Target, nicotinamidase from Prevotellaceae: MSSLPLNSSDIHLVVVDCQHDFCHPEGALYVPQGERAVENIASLLKTGKVARVTFTLDWHPLDHCSFKPQGGQWPVHCVQYSRGVALAESLMDPPLLSSLHPTFVTKGANRNQEEYGAFAQPSVEELALLQSGKVVVCGIAGDYCVLETLRNVLKVRPDAQVFMDGIASIDGGTALNEFMTKHQIERFQ

Starting minibinder, 63 residues: SKYKKLLDLIEETHEELEGVPPEEKREVVFDVLKEYSKDNDGYTDEDLKNFIDMYYPPVKKKN

Backbone model:
């Protein structure tokens, strides 16, 4: 069992919401360039340079308050146990992922609460994941779930970096770029 | 896609088990995928569990 902390140079990649509904053109809430972002993430994982990977997942009940039928802003998406929640096909390589021992973190399960960011109130286990290695954030969307996840991660890891090639944003990158400039967040190269 | 059939089996099994608790659905899905993979892809039990976790993520306990 590998429960030891990572060395300071070991990369822990936090991959936000790279799910069918966001990254596939036929997905319920497709984000432009989502496929390219996911392909870049898959390429990074295949380099062997990533020691730990955590996937965050939108995981909504069908009547989630964020959905338009419930008065919210978004189309119905990432519904629990639907094709829409499935990890993007480019990331579905079970032997590769088995070697990385991925962690899955769900969010948005409470029908009455919008929860864009993972790690808002991290568990003891989630804190332990974030407190070692070099934390690098990427995923979809740069102006929503990624931005809010990054905000939460920075409370634990002020030195967290962003893998920009693994980001797709609804606004084309403006909000995330402004946030990174304001907080002096470095790009992972 | 090489994983399309596995996803189809998960969705079909999930729909057939409407009303069943998630932990029981997960066990049934695992058995279905394991039976399928014996004659087709030869995935290990660990491979299948990781694939299922992407679709049926482990339940987090709230305190």
């Amino acid at each position: 069992m590998s429960s030891l902390p990572l060395n300071s140079s070991d990369i822990h990649l936090v991959v936000v919401d790279c799910q069918h509904d966001f990254c596939h053109p036929e997905g319920a809430l497709y984000v432009p360039q989502g496929e390219r972002a996911v392909e870049n993430i898959a390429s990074l994982l295949k380099t062997g340079k990533v020691a730990r990977v955590t996937f965050t997942l939108d995981w909504h009940p069908l009547d989630h308050c964020s959905f338009k039928p419930q008065g919210g802003q978004w189309p119905v998406h990432c519904v629990q146990y639907s094709r829409g929640v499935a990890l993007a096909e480019s990331l579905m390589d079970p032997p590769l992922l088995s070697s990385l021992h991925p962690t899955f973190v769900t969010k948005g399960a409470n029908r009455n609460q919008e929860e864009y960011g993972a790690f808002a109130q991290p568990s003891v286990e989630e804190l332990a994941l974030l407190q070692s290695g070099k934390v690098v954030v990427c995923g979809i969307a740069g102006d929503y779930c990624v931005l809010e996840t990054l905000r939460n991660v920075l409370k634990v890891r002020p030195d967290a970096q962003v893998f920009m090639d693994g980001i797709a944003s609804i606004d084309g990158g403006t909000a995330l770029n402004e946030f990174m400039t304001k907080h002096q967040i470095e790009r992972f190269q | 896609s090489k994983y399309k059939k596995l996803l189809d089996l998960i969705e079909e099994t999930h729909e057939e088990l409407e009303g069943v608790p998630p932990e029981e659905k997960r066990e049934v899905v695992f058995d279905v995928l394991k039976e399928y993979s014996k004659d087709n892809d030869g995935y290990t039990d660990e491979d299948l569990k990781n694939f299922i976790d992407m679709y049926y993520p482990p339940v987090k306990k709230k305190n």

All structures and binding changes described here were computed from modelled interfaces, not measured.

## Mutant 1: L7I

Following L7I, the complex showed essentially unchanged predicted binding. In helix 1 of the binder, Leu7 had rested against target Arg83 and Met92. Ile7 kept Met92 and exchanged Arg83 for Glu89, while binder Tyr3 lost its hydrogen bond to the Met92 backbone. The site appeared to accept either of these equally sized hydrophobic side chains, and the starting design remained the incumbent.

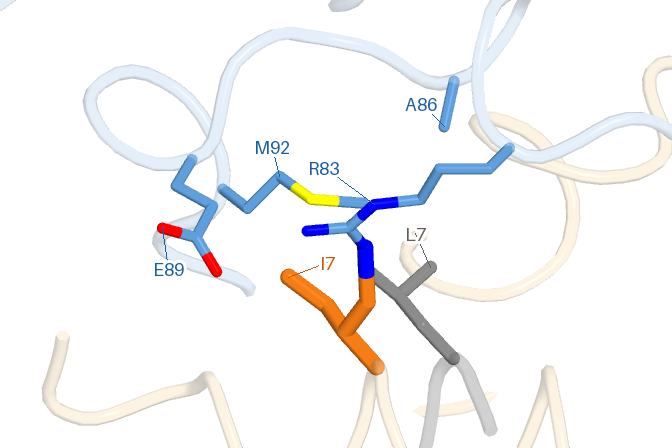
L7I, with the old side chain in gray, the new one in orange, and target Arg83, Ala86, Glu89 and Met92 in blue. The close-ups each come from a single predicted structure, whose polar contacts are dashed; the text counts only contacts that most of the models share.

## Mutant 2: F51D+Y55L

The predicted affinity conferred by F51D+Y55L trailed that of the incumbent, and the pair was dropped. In binder helix 3, Phe51 had contacted target Met92, and Tyr55 had contacted target Ser82 and Ala86. The mutant could not be placed reliably, so its contacts were unknown. Putting a carboxylate beside methionine and removing two aromatic rings probably disrupted hydrophobic packing, although the two effects could not be separated.

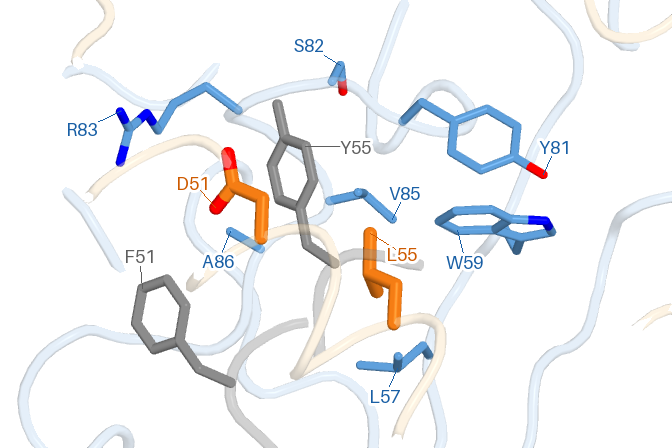
F51D+Y55L, shown with target residues including Tyr81, Ser82, Val85 and Ala86.

## Mutant 3: K2V

Modelled binding to the target under K2V was greatly improved, and this mutant became the incumbent. Neither Lys2 nor Val2, in the binder's N-terminal loop, touched the target consistently. Neighbouring Tyr3, however, moved its hydrogen bond from the backbone of target Met92 to that of Leu87 and traded Pro94 for Glu89. Binder Leu7 shifted from target Met92 to Ala86. The gain may have come from a resettled loop, since no direct contact explained it.

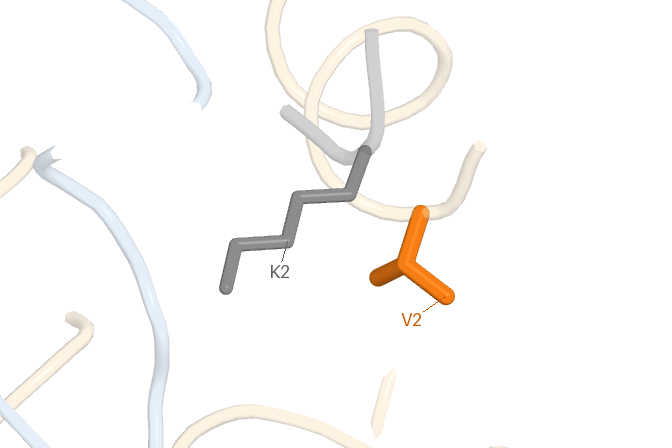
K2V, with the old binder superimposed on the new pose and no target residue near enough to draw.

## Mutant 4: S1V+Y3M

Following S1V+Y3M, the complex showed severely impaired predicted binding, and neither mutation was kept. Binder Val1, lacking a hydroxyl, lost the hydrogen bond that Ser1 had made to target Glu89. Met3 lay against target Met92 and Pro94 but gave up the tyrosine's bond to the Leu87 backbone. Losing both polar anchors plausibly outweighed gains elsewhere, which included a hydrogen bond from binder Asn50 to target Ser98.

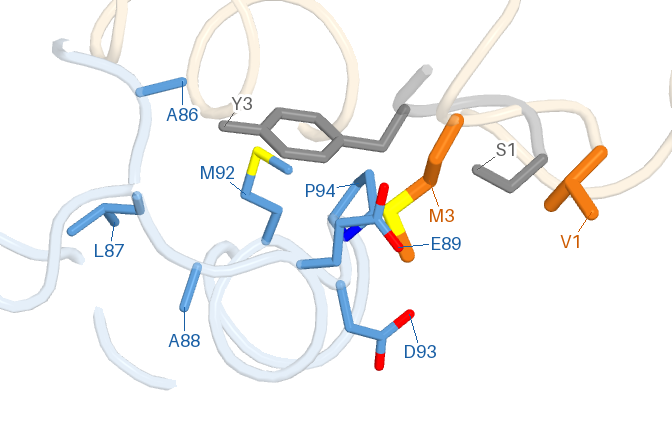
S1V+Y3M beside target residues including Leu87, Glu89, Met92 and Pro94.

## Mutant 5: K4E+N50D

The computed affinity conferred by K4E+N50D exceeded that of the incumbent, and both mutations were carried forward. In binder helix 3, Asn50 had touched target Phe104, whereas Asp50 met Leu97, His101 and Pro102 and hydrogen-bonded to His101, a suitable partner for a carboxylate. Binder Asp47 also gained a bond to the target Ser98 backbone. In helix 1, Lys4 had only grazed target Arg83 and Glu89, and Glu4 put a like charge near Glu89. The contacts thus pointed toward position 50, but neither mutation was tested alone.

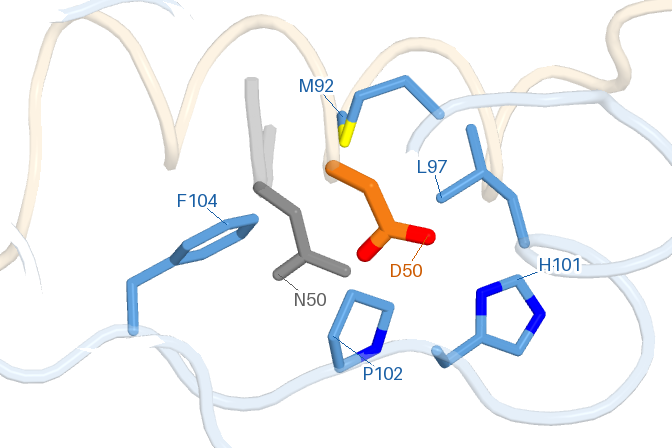
N50D among target Met92, Leu97, His101, Pro102 and Phe104.

## Mutant 6: H14D+P22S

Predicted binding under H14D+P22S was severely impaired, so the incumbent stood. His14 in binder helix 1 had leaned on target Tyr81, which Pro22 in helix 2 only brushed. No dependable bound arrangement emerged for the mutant. Aspartate is a poor partner for an aromatic face, and replacing proline may have loosened the binder's fold, so either mutation could have contributed.

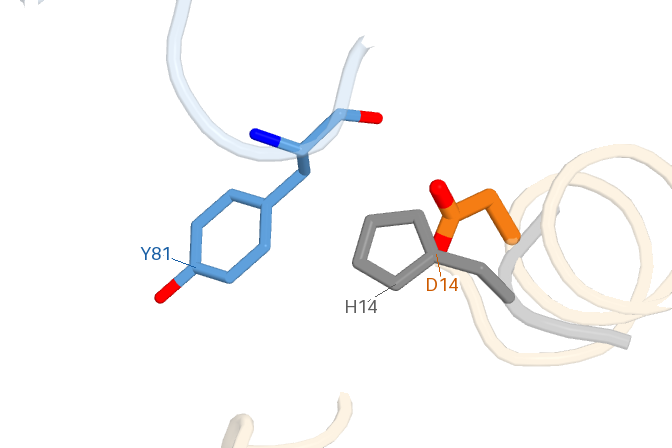
H14D beside target Tyr81, with the mutant superimposed on the earlier design's pose.

## Mutant 7: L7I+Y55F

Following L7I+Y55F, the complex showed about the same modelled binding, and the pair was not adopted. Without the tyrosine hydroxyl, binder Phe55 lost a hydrogen bond to the backbone of target Tyr81, but it still touched that residue and added Val85 and Ala86. Binder Ile7 kept target Arg83 and lost Ala86. The added nonpolar contact may have roughly balanced these losses.

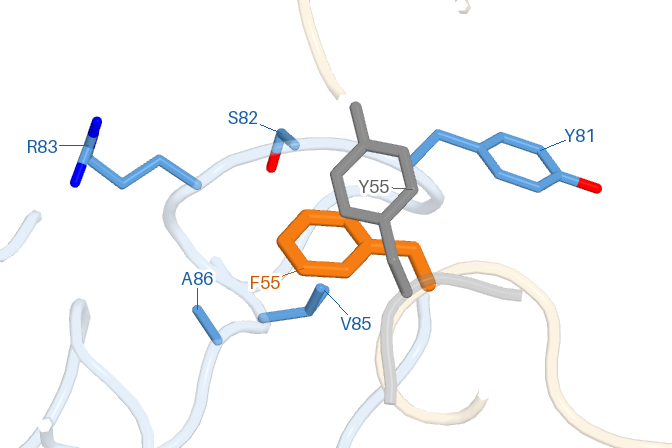
Y55F with target Tyr81, Ser82, Arg83, Val85 and Ala86.

## Mutant 8: L7Q+M54I

The affinity predicted for L7Q+M54I fell below that of the incumbent, which was retained. Met54 in binder helix 3 had occupied a hydrophobic patch formed by target Ala86, Leu87, Met92 and Phe104. Ile54 lost Ala86 and reached target Leu57 and Val85, while binder Gln7 kept only target Arg83. Hydrogen bonds from binder Asp47, Asp50 and Tyr55 disappeared. Branched isoleucine may have seated the helix less well than flexible methionine, though a cost from Gln7 was not excluded.

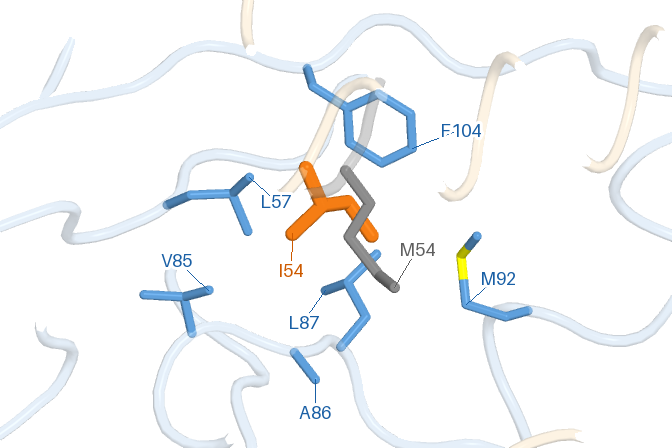
M54I among target Leu57, Val85, Ala86, Leu87, Met92 and Phe104.

## Mutant 9: I52V+Y55F

Computed binding under I52V+Y55F was improved, making this mutant the incumbent. Binder position 52, in helix 3, made no lasting target contact as either residue. Phe55 again lost the bond to the target Tyr81 backbone and lay against Tyr81 and Ser82, suggesting that the hydroxyl was dispensable. These contacts did not explain the gain. Because Y55F had brought no benefit alongside L7I, either Val52 helped indirectly or Ile7 had perhaps masked an advantage of Phe55.

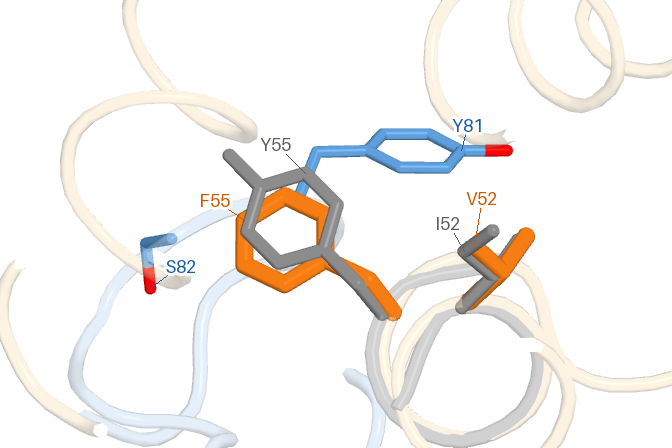
I52V+Y55F, shown with target Tyr81 and Ser82.

## Mutant 10: E11D+E46K

Following E11D+E46K, the complex showed impaired predicted binding, and the mutant was discarded. Glu11 in binder helix 1 had engaged target Arg83 through packing, a salt bridge and a hydrogen bond to its backbone. Asp11, one methylene shorter, kept only the salt bridge. In helix 3, Lys46 lost the contact Glu46 had made with target His101, and binder Asp47 lost both bonds to target Ser98. Shorter reach and charge reversal were each plausible causes.

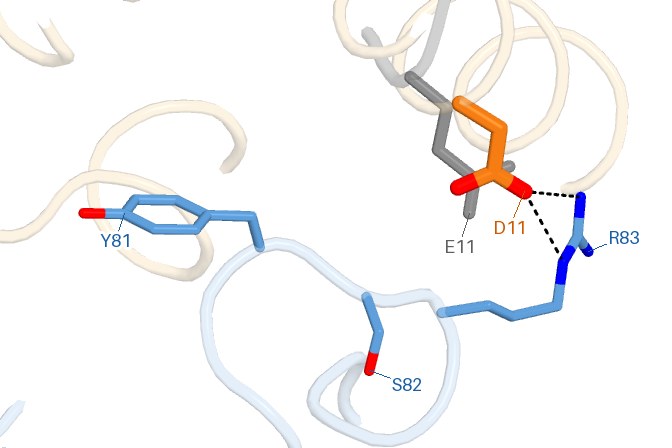
E11D beside target Tyr81, Ser82 and Arg83.

## Mutant 11: F55L+P57E

The modelled affinity conferred by F55L+P57E lagged far behind that of the incumbent, and neither mutation was retained. Pro57, in the binder's C-terminal loop, had nestled against target Leu57, Trp59 and Thr106, whereas Glu57 found no stable partner. Binder Leu55 left target Tyr81 and Ser82 for Ala86 and Met92, and the binder shifted on the target. A charged side chain probably suited the largely nonpolar proline site poorly, and losing the ring at position 55 may have added to the cost.

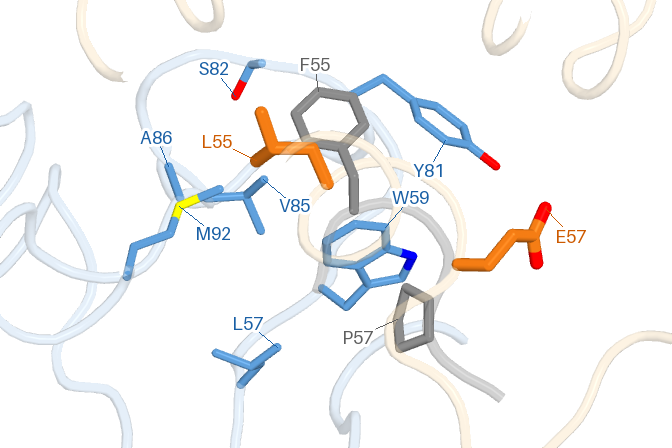
F55L+P57E with target residues including Leu57, Trp59, Tyr81, Ala86 and Met92.

## Mutant 12: L7Q+D47W

Predicted binding under L7Q+D47W was roughly preserved, leaving the incumbent in place. Asp47 in binder helix 3 had made two hydrogen bonds to target Ser98. Trp47 instead bonded to the target Met92 backbone and spread over Met92, Pro94 and Leu97. Binder Gln7 gained a hydrogen bond to target Arg83 but lost Ala86, and binder Glu46 replaced Asp50 in bonding to target His101. One set of interactions appeared to substitute for another of similar value.

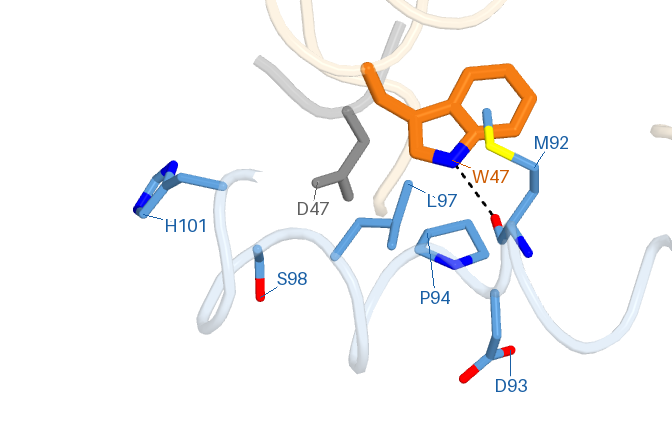
D47W among target residues including Met92, Pro94, Leu97 and Ser98.

## Mutant 13: E11D+M54Y

Following E11D+M54Y, the complex showed much weaker computed binding, and the pair was rejected. Binder Asp11 again kept only the salt bridge to target Arg83. Tyr54 retained the methionine's partners, added target Leu57 and Val85, and bonded to the Leu87 backbone. However, binder Asp47 and Asp50 lost their respective bonds to the target Ser98 backbone and His101. The bulky ring may have disturbed helix 3 despite its extra contacts, although its effect was not isolated from that of Asp11.

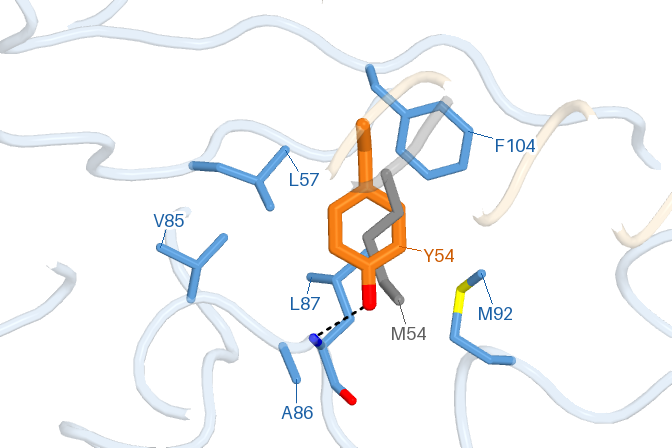
M54Y with target Leu57, Val85, Ala86, Leu87, Met92 and Phe104.

## Mutant 14: Y3D+Y43F

The affinity expected from Y3D+Y43F fell far short of that of the incumbent, which was kept. Binder Tyr3 had bonded to the target Leu87 backbone and covered Glu89 and Met92, whereas Asp3 scarcely reached Met92. In the loop before binder helix 3, Phe43 kept target Pro94 but lost Leu97 and the hydrogen bond to the Met92 backbone. The binder changed position, consistent with these tyrosines having helped to pin it to the target's main chain.

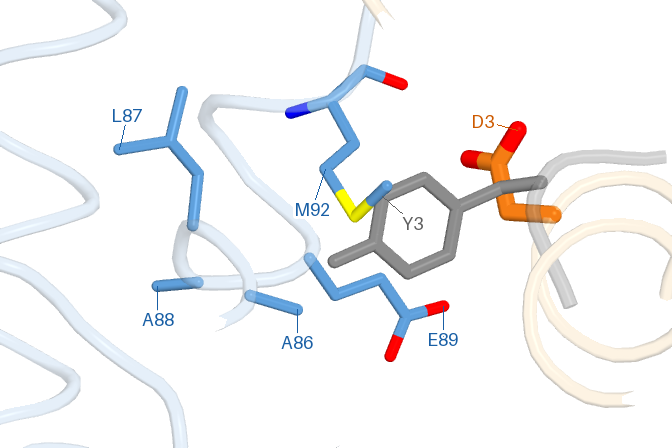
Y3D beside target Ala86, Leu87, Ala88, Glu89 and Met92.

## Mutant 15: F55V+Y56A

Modelled binding under F55V+Y56A was sharply impaired, and the mutant was set aside. Binder Phe55 and the adjacent loop residue Tyr56 had both contacted target Tyr81. Val55 touched only target Ala86, while Ala56 still met Tyr81 with a much smaller side chain. Binder Tyr43 and Asp47 also lost target Leu97, and Asp50 lost its bond to target His101. Stripping aromatic surface from around Tyr81 likely loosened the wider interface.

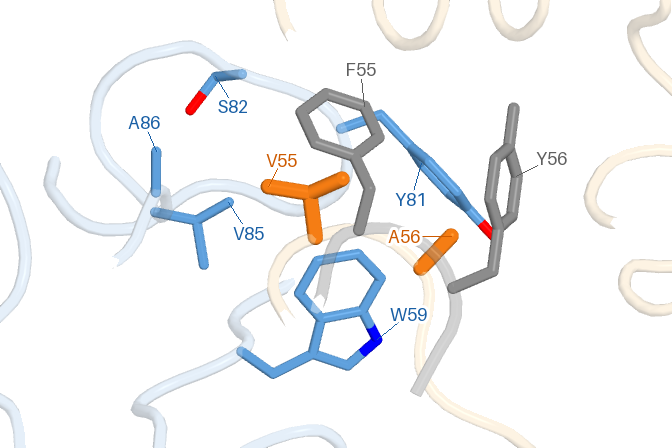
F55V+Y56A with target Trp59, Tyr81, Ser82, Val85 and Ala86.

## Mutant 16: V2K+K60F

Following V2K+K60F, the complex showed improved predicted binding, and both mutations were adopted. In the binder's C-terminal loop, Phe60 replaced a salt bridge to target Glu126 with packing against Thr103, Glu125 and Glu126, presumably along their nonpolar portions. The restored binder Lys2 formed a salt bridge with target Asp93 and bonded through its backbone to Glu89. Binder Tyr3 switched its hydrogen bond from target Leu87 to Asp93. Since removing Lys2 had earlier helped greatly, either its effect depended on the surrounding sequence or Phe60 outweighed its cost.

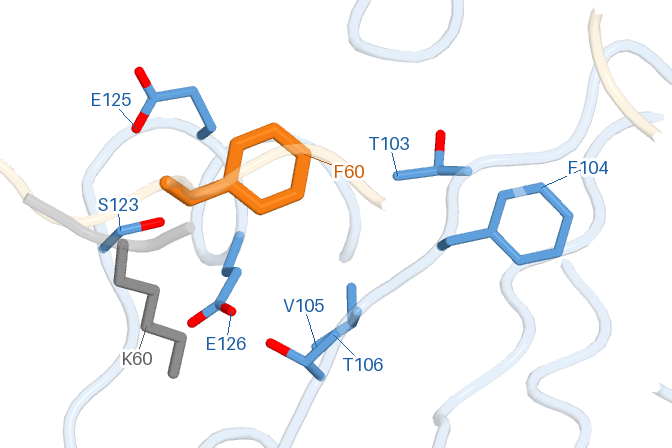
K60F beside target residues including Thr103, Glu125 and Glu126.

## Final design and target preferences

Mutant 16 was the best design overall, with far stronger predicted binding than the start and a confidently modelled interface. It carried K4E+N50D+I52V+Y55F+K60F, position 2 having returned to lysine.

Final sequence: SKYEKLLDLIEETHEELEGVPPEEKREVVFDVLKEYSKDNDGYTDEDLKDFVDMFYPPVFKKN

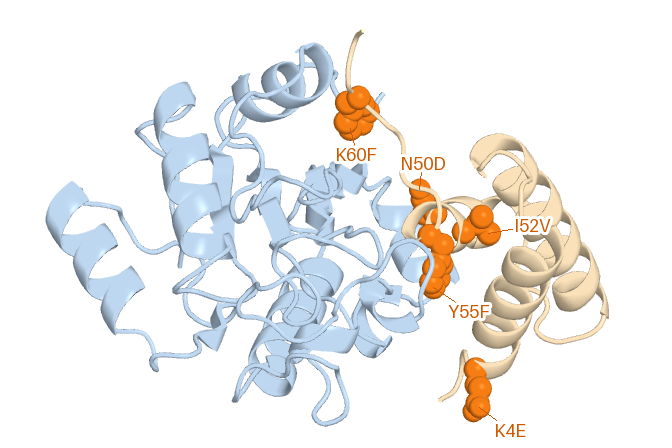
The final complex, with the target in pale blue, the binder in pale orange and side chains that differ from the start as orange spheres.

The predictions favored a hydrophobic centre, with flexible binder Met54 on target Ala86, Leu87, Met92 and Phe104, and binder Phe51 on target Met92 and Pro94. They also favored aromatic rings at binder positions 55 and 56, together with His14, around target Tyr81, and binder Pro57 against target Trp59. Around this centre, the preferred binder residues were Ser1 bonding to target Glu89, tyrosine at 3 for both packing and hydrogen bonding, and glutamate at 11 to reach target Arg83. Binder Asp50 and Phe60 each belonged to a favored pair, position 7 accepted leucine or isoleucine, and position 2 followed no simple rule.

The predictions disfavored mutants that placed acidic residues at binder positions 3, 14, 51 or 57, shortened Glu11, replaced Met54 with isoleucine or tyrosine, or removed the ring at 3 or 55. Each of these mutations was tested with a second one, so the inference was firmest at positions 3, 11, 54 and 55, where different pairs agreed.